Designing a minibinder against ribosomal protein uL10

The target was uL10, a protein of the large ribosomal subunit, from Wolinella succinogenes. The site lay mainly on the helices near the C-terminal end of the sequence shown, with a few nearby loop and strand residues.

Target sequence: MTKTEKTQIIETLTAEFKASSAIAVCDYKGLTVRQFEALRRAARDNGAKVQVVKNTLAGIALENADAKGLELKETNVFVWSDDQIALSKTIMKFAETSNEKFKVKFGYYEGSVVDAAHIETVSKLPSRDELIGMLLSVWTAPARYFVTALDNLKKQKEEN

The starting binder had 82 residues and four helices: DKALEILKELLEAYKEGKISDEEFINMIYNILAAYLRAKGKVTSKDILKLKIALNYVKKDEELKKKFVERLEEKIKKEEENQ

In silico complex, binder last:
Amino acid sequence: MTKTEKTQIIETLTAEFKASSAIAVCDYKGLTVRQFEALRRAARDNGAKVQVVKNTLAGIALENADAKGLELKETNVFVWSDDQIALSKTIMKFAETSNEKFKVKFGYYEGSVVDAAHIETVSKLPSRDELIGMLLSVWTAPARYFVTALDNLKKQKEEN
Amino acid sequence: DKALEILKELLEAYKEGKISDEEFINMIYNILAAYLRAKGKVTSKDILKLKIALNYVKKDEELKKKFVERLEEKIKKEEENQ
Repeated sequence: MTKTEKTQIIETLTAEFKASSAIAVCDYKGLTVRQFEALRRAARDNGAKVQVVKNTLAGIALENADAKGLELKETNVFVWSDDQIALSKTIMKFAETSNEKFKVKFGYYEGSVVDAAHIETVSKLPSRDELIGMLLSVWTAPARYFVTALDNLKKQKEEN
Repeated sequence: DKALEILKELLEAYKEGKISDEEFINMIYNILAAYLRAKGKVTSKDILKLKIALNYVKKDEELKKKFVERLEEKIKKEEENQ
């Protein structure tokens, strides 16, 4: 791989990581070519991107994107998306069906380093559209709940 | 009454550009987190759902517009009931 090719990879990954909401770091050692292509298809179908990148190059891209605190060891595949729930569901489902050949290690979700347990929790949440629908419907709640919430918020500010 | 006025002032400040998207979403998060506590026991999963949902809204101009419209509708309904 030439210096020009390495530079292009770093620049592309930096931009991609900056635009993403979530980056997952996974162990793909032991996957067959067929299984890896299945991962690529599952990721593509769910709006995520997949790339095997040497840790030195990925580390530079992560640093440039201010995704700090990730310690990259051994061989990794990087999976990222602007939809952390769809990403988590995709990689956790793939891990469950891979006979332990694919493992989710950790990630960088919305500005924080997260472990595999956190990613699993996110994978069990309602979809993006379901959560947005639930959020938008909060305004239809009975007025008494809304007034109580505002009173509690005001009290917290006054105590400071 | 005071609670409704606070929401109205927050919305007006946001629409006038006096507060950023980030500031608006943070204030809404605090209000909605307080709402969840008023409804009952709040779990870490509930807080995670709220944070993720508001991040989706923050990043999408159409969702922000819909979210603001729903808040405006709520304020209007409460003012009509006074």

Each variant was made from the best design so far, called the current lead, and compared with it. All structures and binding outcomes here came from computer prediction, and none was measured in an experiment.

1. R70V+E78M gave a better predicted binder. In binder helix 4, V70 still lay against target W139 but gave up arginine's hydrogen bond to the backbone of target L136. Binder E78 had only grazed target A143, whereas M78 packed on both A143 and F146. Methionine plausibly suited this nonpolar patch better than a carboxylate, though neither substitution was tested alone. The variant became the current lead.

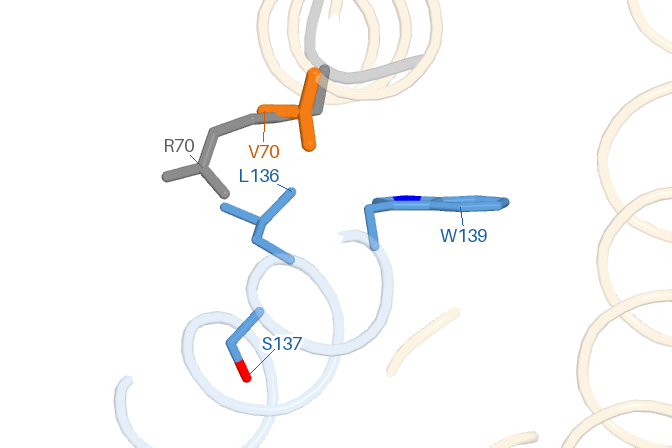
R70V is shown near target L136, S137 and W139, with the old side chain in gray, the new one in orange and target residues in blue. Throughout, dashed lines are the polar contacts of just the one model drawn; a bond that most other predictions lack is treated as absent in the text.

2. A34R+K74L ranked far lower. In binder helix 2, A34 had rested on target A149, while R34 scarcely reached target L153. In helix 4, L74 made nonpolar contacts with target A143 and F146 but could not replace lysine's hydrogen bonds to the backbone of target W139 and A141. Losing those bonds was a likely cost, although R34 may have contributed.

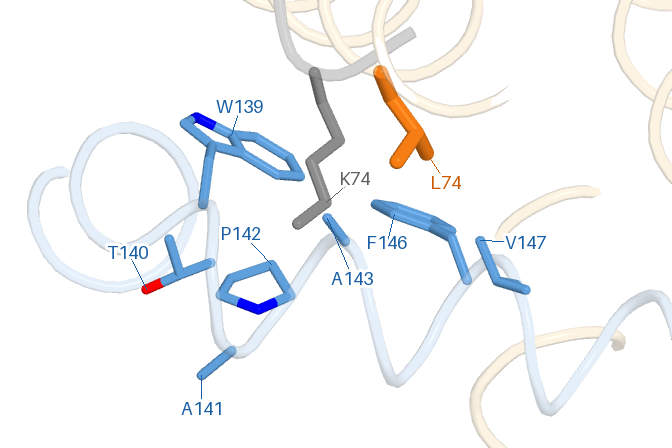
K74L is shown beside target W139 through A143, F146 and V147.

3. With A34G+V70R, the modelled interaction got stronger. The restored R70 again hydrogen-bonded to the backbone of target L136, while G34 had little contact with target A149. Binder I28, L32 and A38 also gained packing on target W139, V138 and Y145, respectively. The recovered bond or a closer fit of helix 2 could have been responsible, and both substitutions were carried forward.

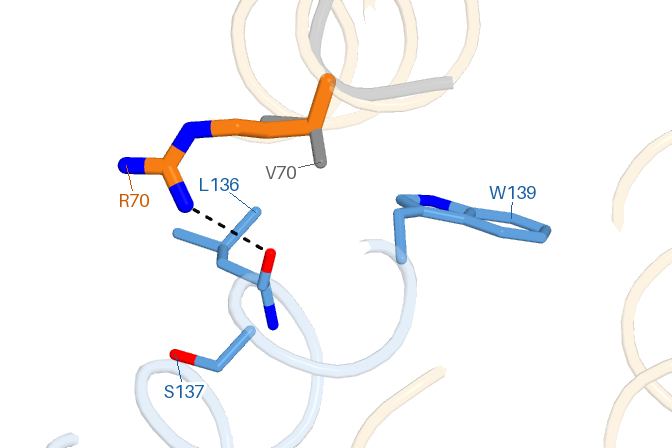
V70R is shown with target L136, S137 and W139.

4. L10I+K39R left the ranking about the same. Position 10, in binder helix 1, had no lasting target contact with either side chain. In helix 2, R39 lay against target Y145 as lysine had. Both exchanges preserved the local chemistry, and the current lead stayed.

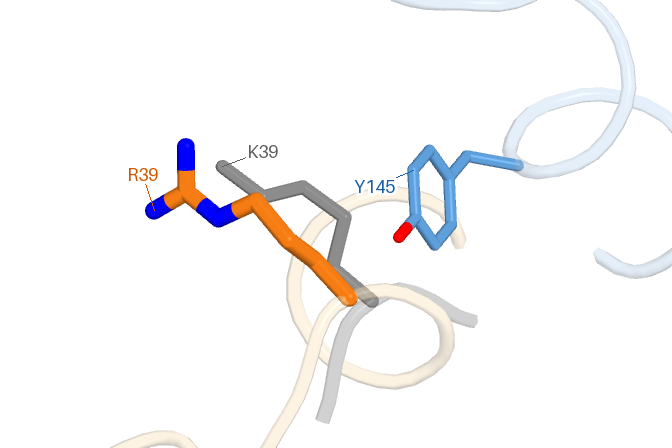
K39R is shown next to target Y145.

5. The predicted effect of K66S+R70H was strongly negative. In binder helix 4, the short S66 lost most of lysine's packing on target L136. H70 touched target W139 but lacked the hydrogen bond to the L136 backbone. Variant 1 had improved without that bond, so weakening both holds on L136 together may have been the problem.

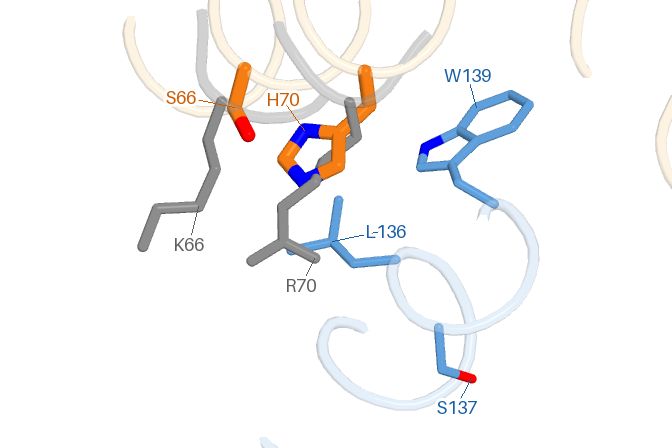
R70H and K66S are shown near target L136, S137 and W139.

6. I28M+K39R ranked higher and became the current lead. Both helix 2 residues kept their partners, target W139 for M28 and target Y145 for R39. Since K39R had made little difference in variant 4, methionine was the likelier contributor. Its flexible chain may have fitted the indole ring better, but the contacts alone did not explain the gain.

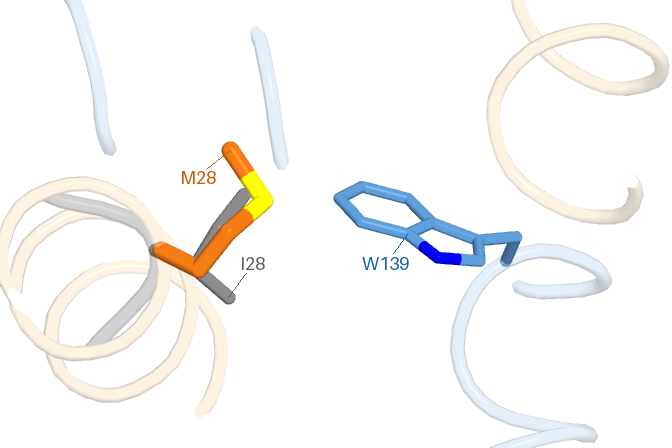
I28M is shown beside target W139.

7. K49Y alone produced a much poorer predicted binder. In binder helix 3, lysine had lain along target L125, P126 and L131. Tyrosine kept the last two and reached target M134, but left L125. This suggested that a slender, flexible chain followed the surface better than a rigid ring.

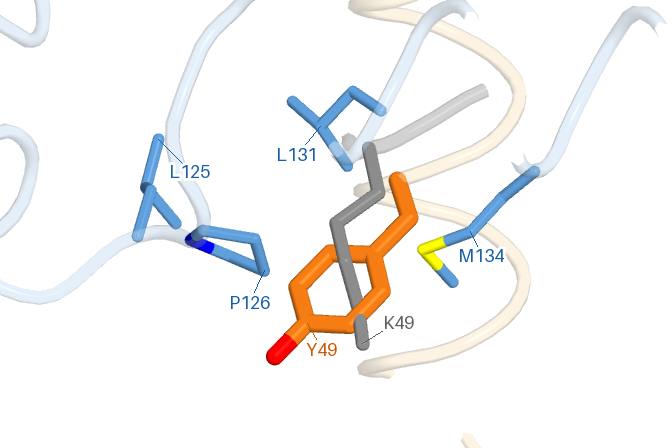
K49Y is shown among target L125, P126, L131 and M134.

8. A3R+L7V was computed to be unfavorable. In binder helix 1, R3 kept alanine's contacts with target V147 and L150 and added a salt bridge to target D151. V7, like leucine, touched target L150. The contacts offered no clear cause, though an exposed salt bridge often contributes little and valine favors helices less than leucine does.

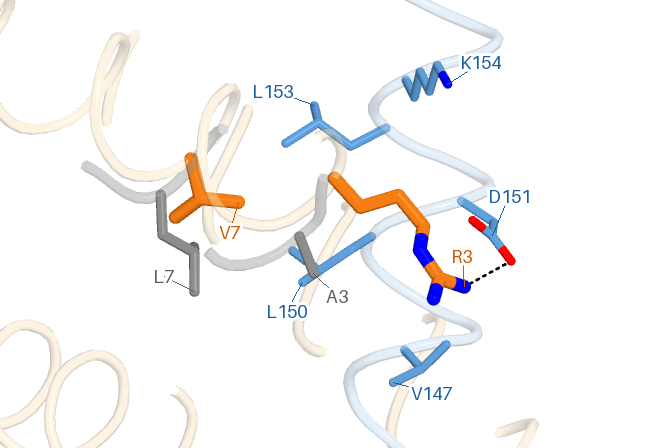
A3R and L7V are shown facing target V147, L150, D151, L153 and K154.

9. The modelled interaction became far weaker with L48V+L71V. In binder helix 3, L48 had packed on target H118 and L125, whereas V48 only brushed L125. V71, in helix 4, remained against target W139. Hydrogen bonds from binder Y56 to target D83 and from binder K59 to target S21 also vanished. The shorter side chains may have loosened the fit beyond their own positions.

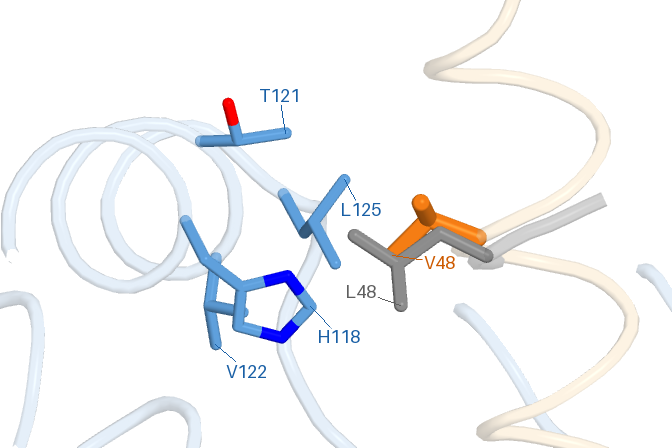
L48V is shown near target H118, T121, V122 and L125.

10. A3V+I31D ranked much lower. Binder V3 kept target V147 but lost L150. In helix 2, I31 had also packed on target L150, while D31 hardly touched even target A149, and binder L32, Y35 and A38 each lost packing. Placing a carboxylate against this hydrophobic surface was probably the larger cost.

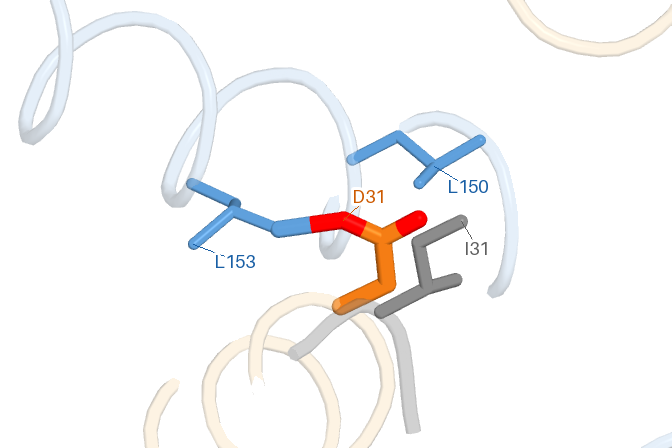
I31D is shown with target L150 and L153.

11. G34W had an essentially neutral predicted effect and was not kept. Where glycine had barely met target A149, tryptophan covered target A149, N152 and L153. However, binder M28 came away from target W139 and binder I31 from target L150, so gains and losses may have cancelled. Bulk at position 34 was therefore an unlikely sole explanation for variant 2.

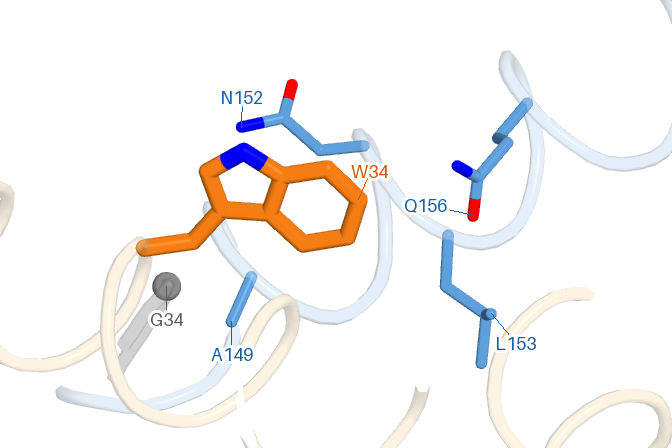
G34W is shown alongside target A149, N152, L153 and Q156.

12. M28Y+Y35L made a far poorer predicted binder. Binder Y28 stayed on target W139 and added a hydrogen bond to it. Further along helix 2, Y35 had spanned target V138, A141, Y145 and F146, but L35 reached only the two aromatic residues. Incomplete filling of this pocket was a plausible cause, although a ring at position 28 may also have fitted poorly.

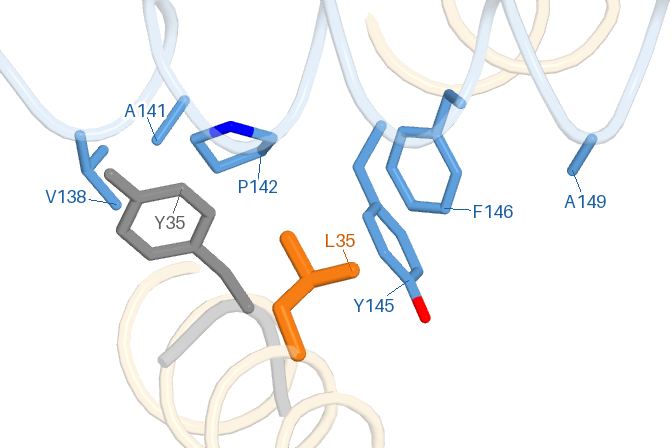
Y35L is shown among target V138, A141, P142, Y145, F146 and A149.

13. I31L+L54A was computed to be highly unfavorable. Binder L31 left isoleucine's partner, target L150, for target Y145, F146 and A149, and binder Y35 lost target V138. In helix 3, A54 gave up most of leucine's packing on target L135. Both new residues were nonpolar, suggesting that shape and reach mattered as well as hydrophobicity.

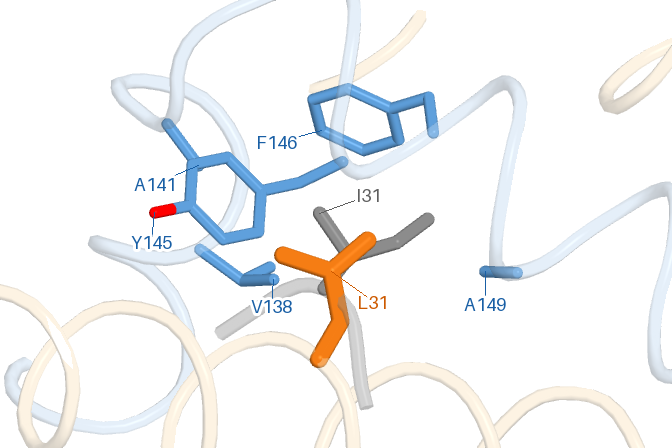
I31L is shown near target V138, A141, Y145, F146 and A149, with the old binder overlaid on the new pose.

14. For L50F, the predicted effect was negative. Leucine in binder helix 3 had only skimmed target L135, whereas phenylalanine packed on target M134, L135 and V138. Meanwhile, binder Y56 lost its hydrogen bond to target D83. The ring may have nudged the helix out of its best position despite the added packing.

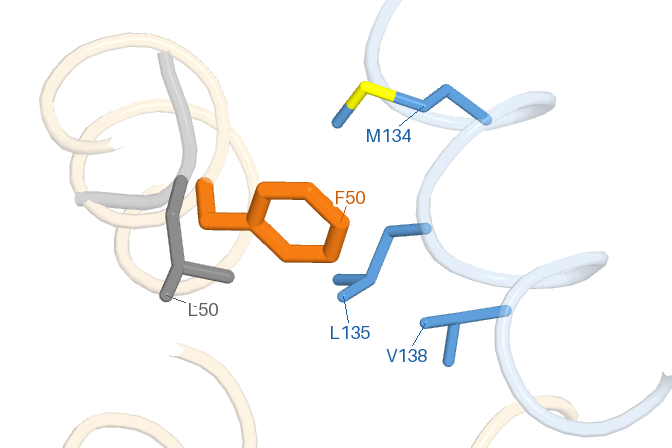
L50F is shown against target M134, L135 and V138.

15. N30M+L48V weakened the modelled interaction. In binder helix 2, M30 touched target L153 just as asparagine had. V48 again lost target H118 and most of its contact with L125, and the bond from binder Y56 to target D83 disappeared. The parallel with variant 9 pointed toward valine being too short here.

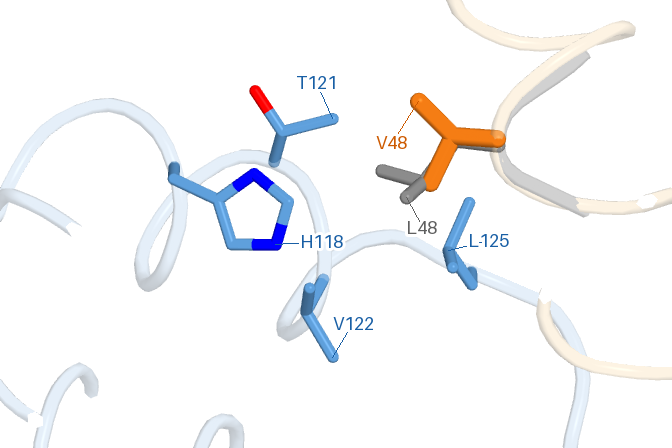
L48V is shown with target H118, T121, V122 and L125.

16. Y35F+L48Q ranked far below the current lead. Binder F35, lacking tyrosine's hydroxyl, lost target Y145 and gained W139. The polar Q48 touched target T121 in place of H118 and L125. The binder also shifted on the target, taking its M28 and L32 off target W139. Either substitution could have triggered this, though every variant replacing L48 had fared worse.

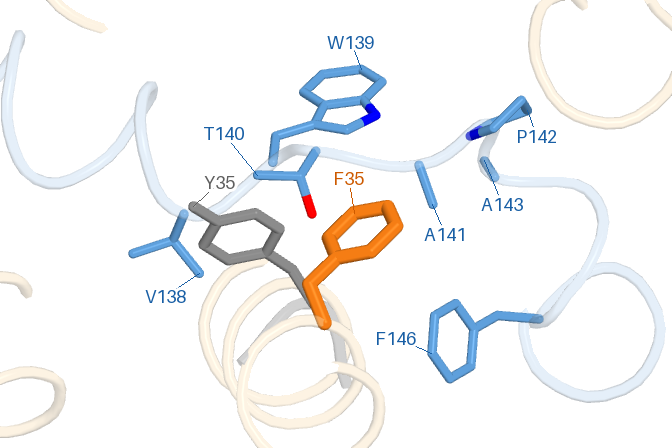
Y35F is shown near target V138 through A143 and F146, with the old binder superimposed on the new pose.

17. Y56W yielded a better predicted binder. In binder helix 3, tyrosine had hydrogen-bonded to target D83 and packed on target R128 and I132. Tryptophan kept that packing, extended it to target D83, I85 and L131, and hydrogen-bonded to the backbone of target D82. The indole apparently suited this mixed pocket by pairing a broad nonpolar face with a hydrogen-bond donor. The substitution was kept.

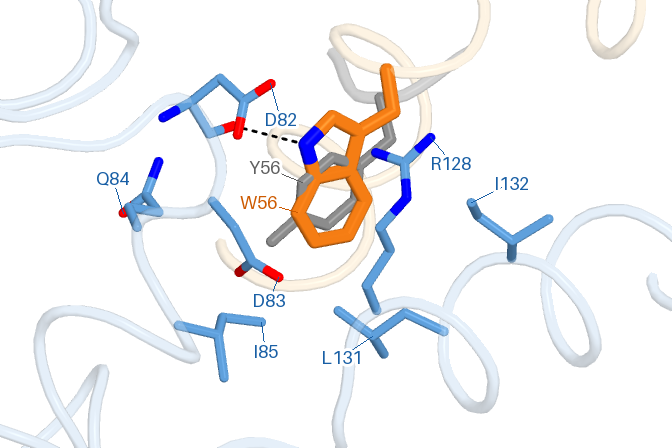
Y56W is shown among target D82, D83, Q84, I85, R128, L131 and I132.

Variant 17 was the best design overall. It carried I28M+A34G+K39R+Y56W+E78M, with position 70 back at its original arginine. It ranked far higher than the start, and its interface was predicted with confidence.

Final sequence: DKALEILKELLEAYKEGKISDEEFINMMYNILAGYLRARGKVTSKDILKLKIALNWVKKDEELKKKFVERLEEKIKKMEENQ

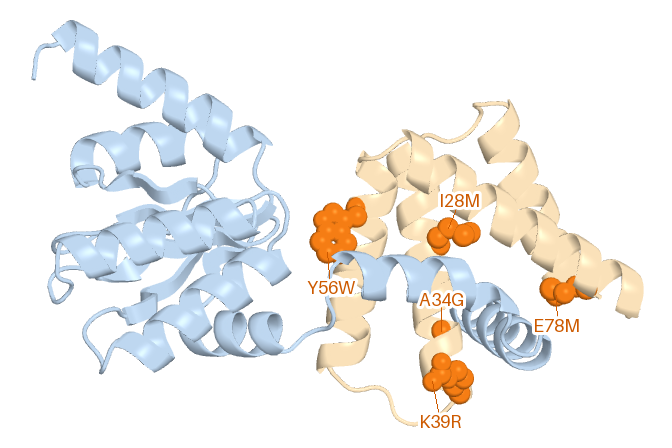
The final complex is shown with the target in pale blue, the binder in pale orange and the side chains that differ from the start as orange spheres.

The predictions favored well-fitted nonpolar side chains along the target's hydrophobic helices, secured by hydrogen bonds to its backbone. In binder helix 3, the clearest evidence supported tryptophan at 56 and lysine rather than tyrosine at 49. Paired substitutions also suggested keeping L48 against target H118 and L125, and L54 against target L135. In helix 2, they pointed to methionine at 28 for target W139, isoleucine at 31 for target L150, and tyrosine at 35 between target V138 and F146. In helix 4, they favored the long hydrogen-bond donors R70 and K74, alongside K66 on target L136 and M78 on target A143. Position 34 tolerated both glycine and tryptophan.

The predictions argued against a charge at binder position 31, shorter or polar replacements for the packing leucines, and aromatic rings at 49 or 50. Extra contacts were no guarantee of stronger predicted binding, especially when existing ones were lost in exchange.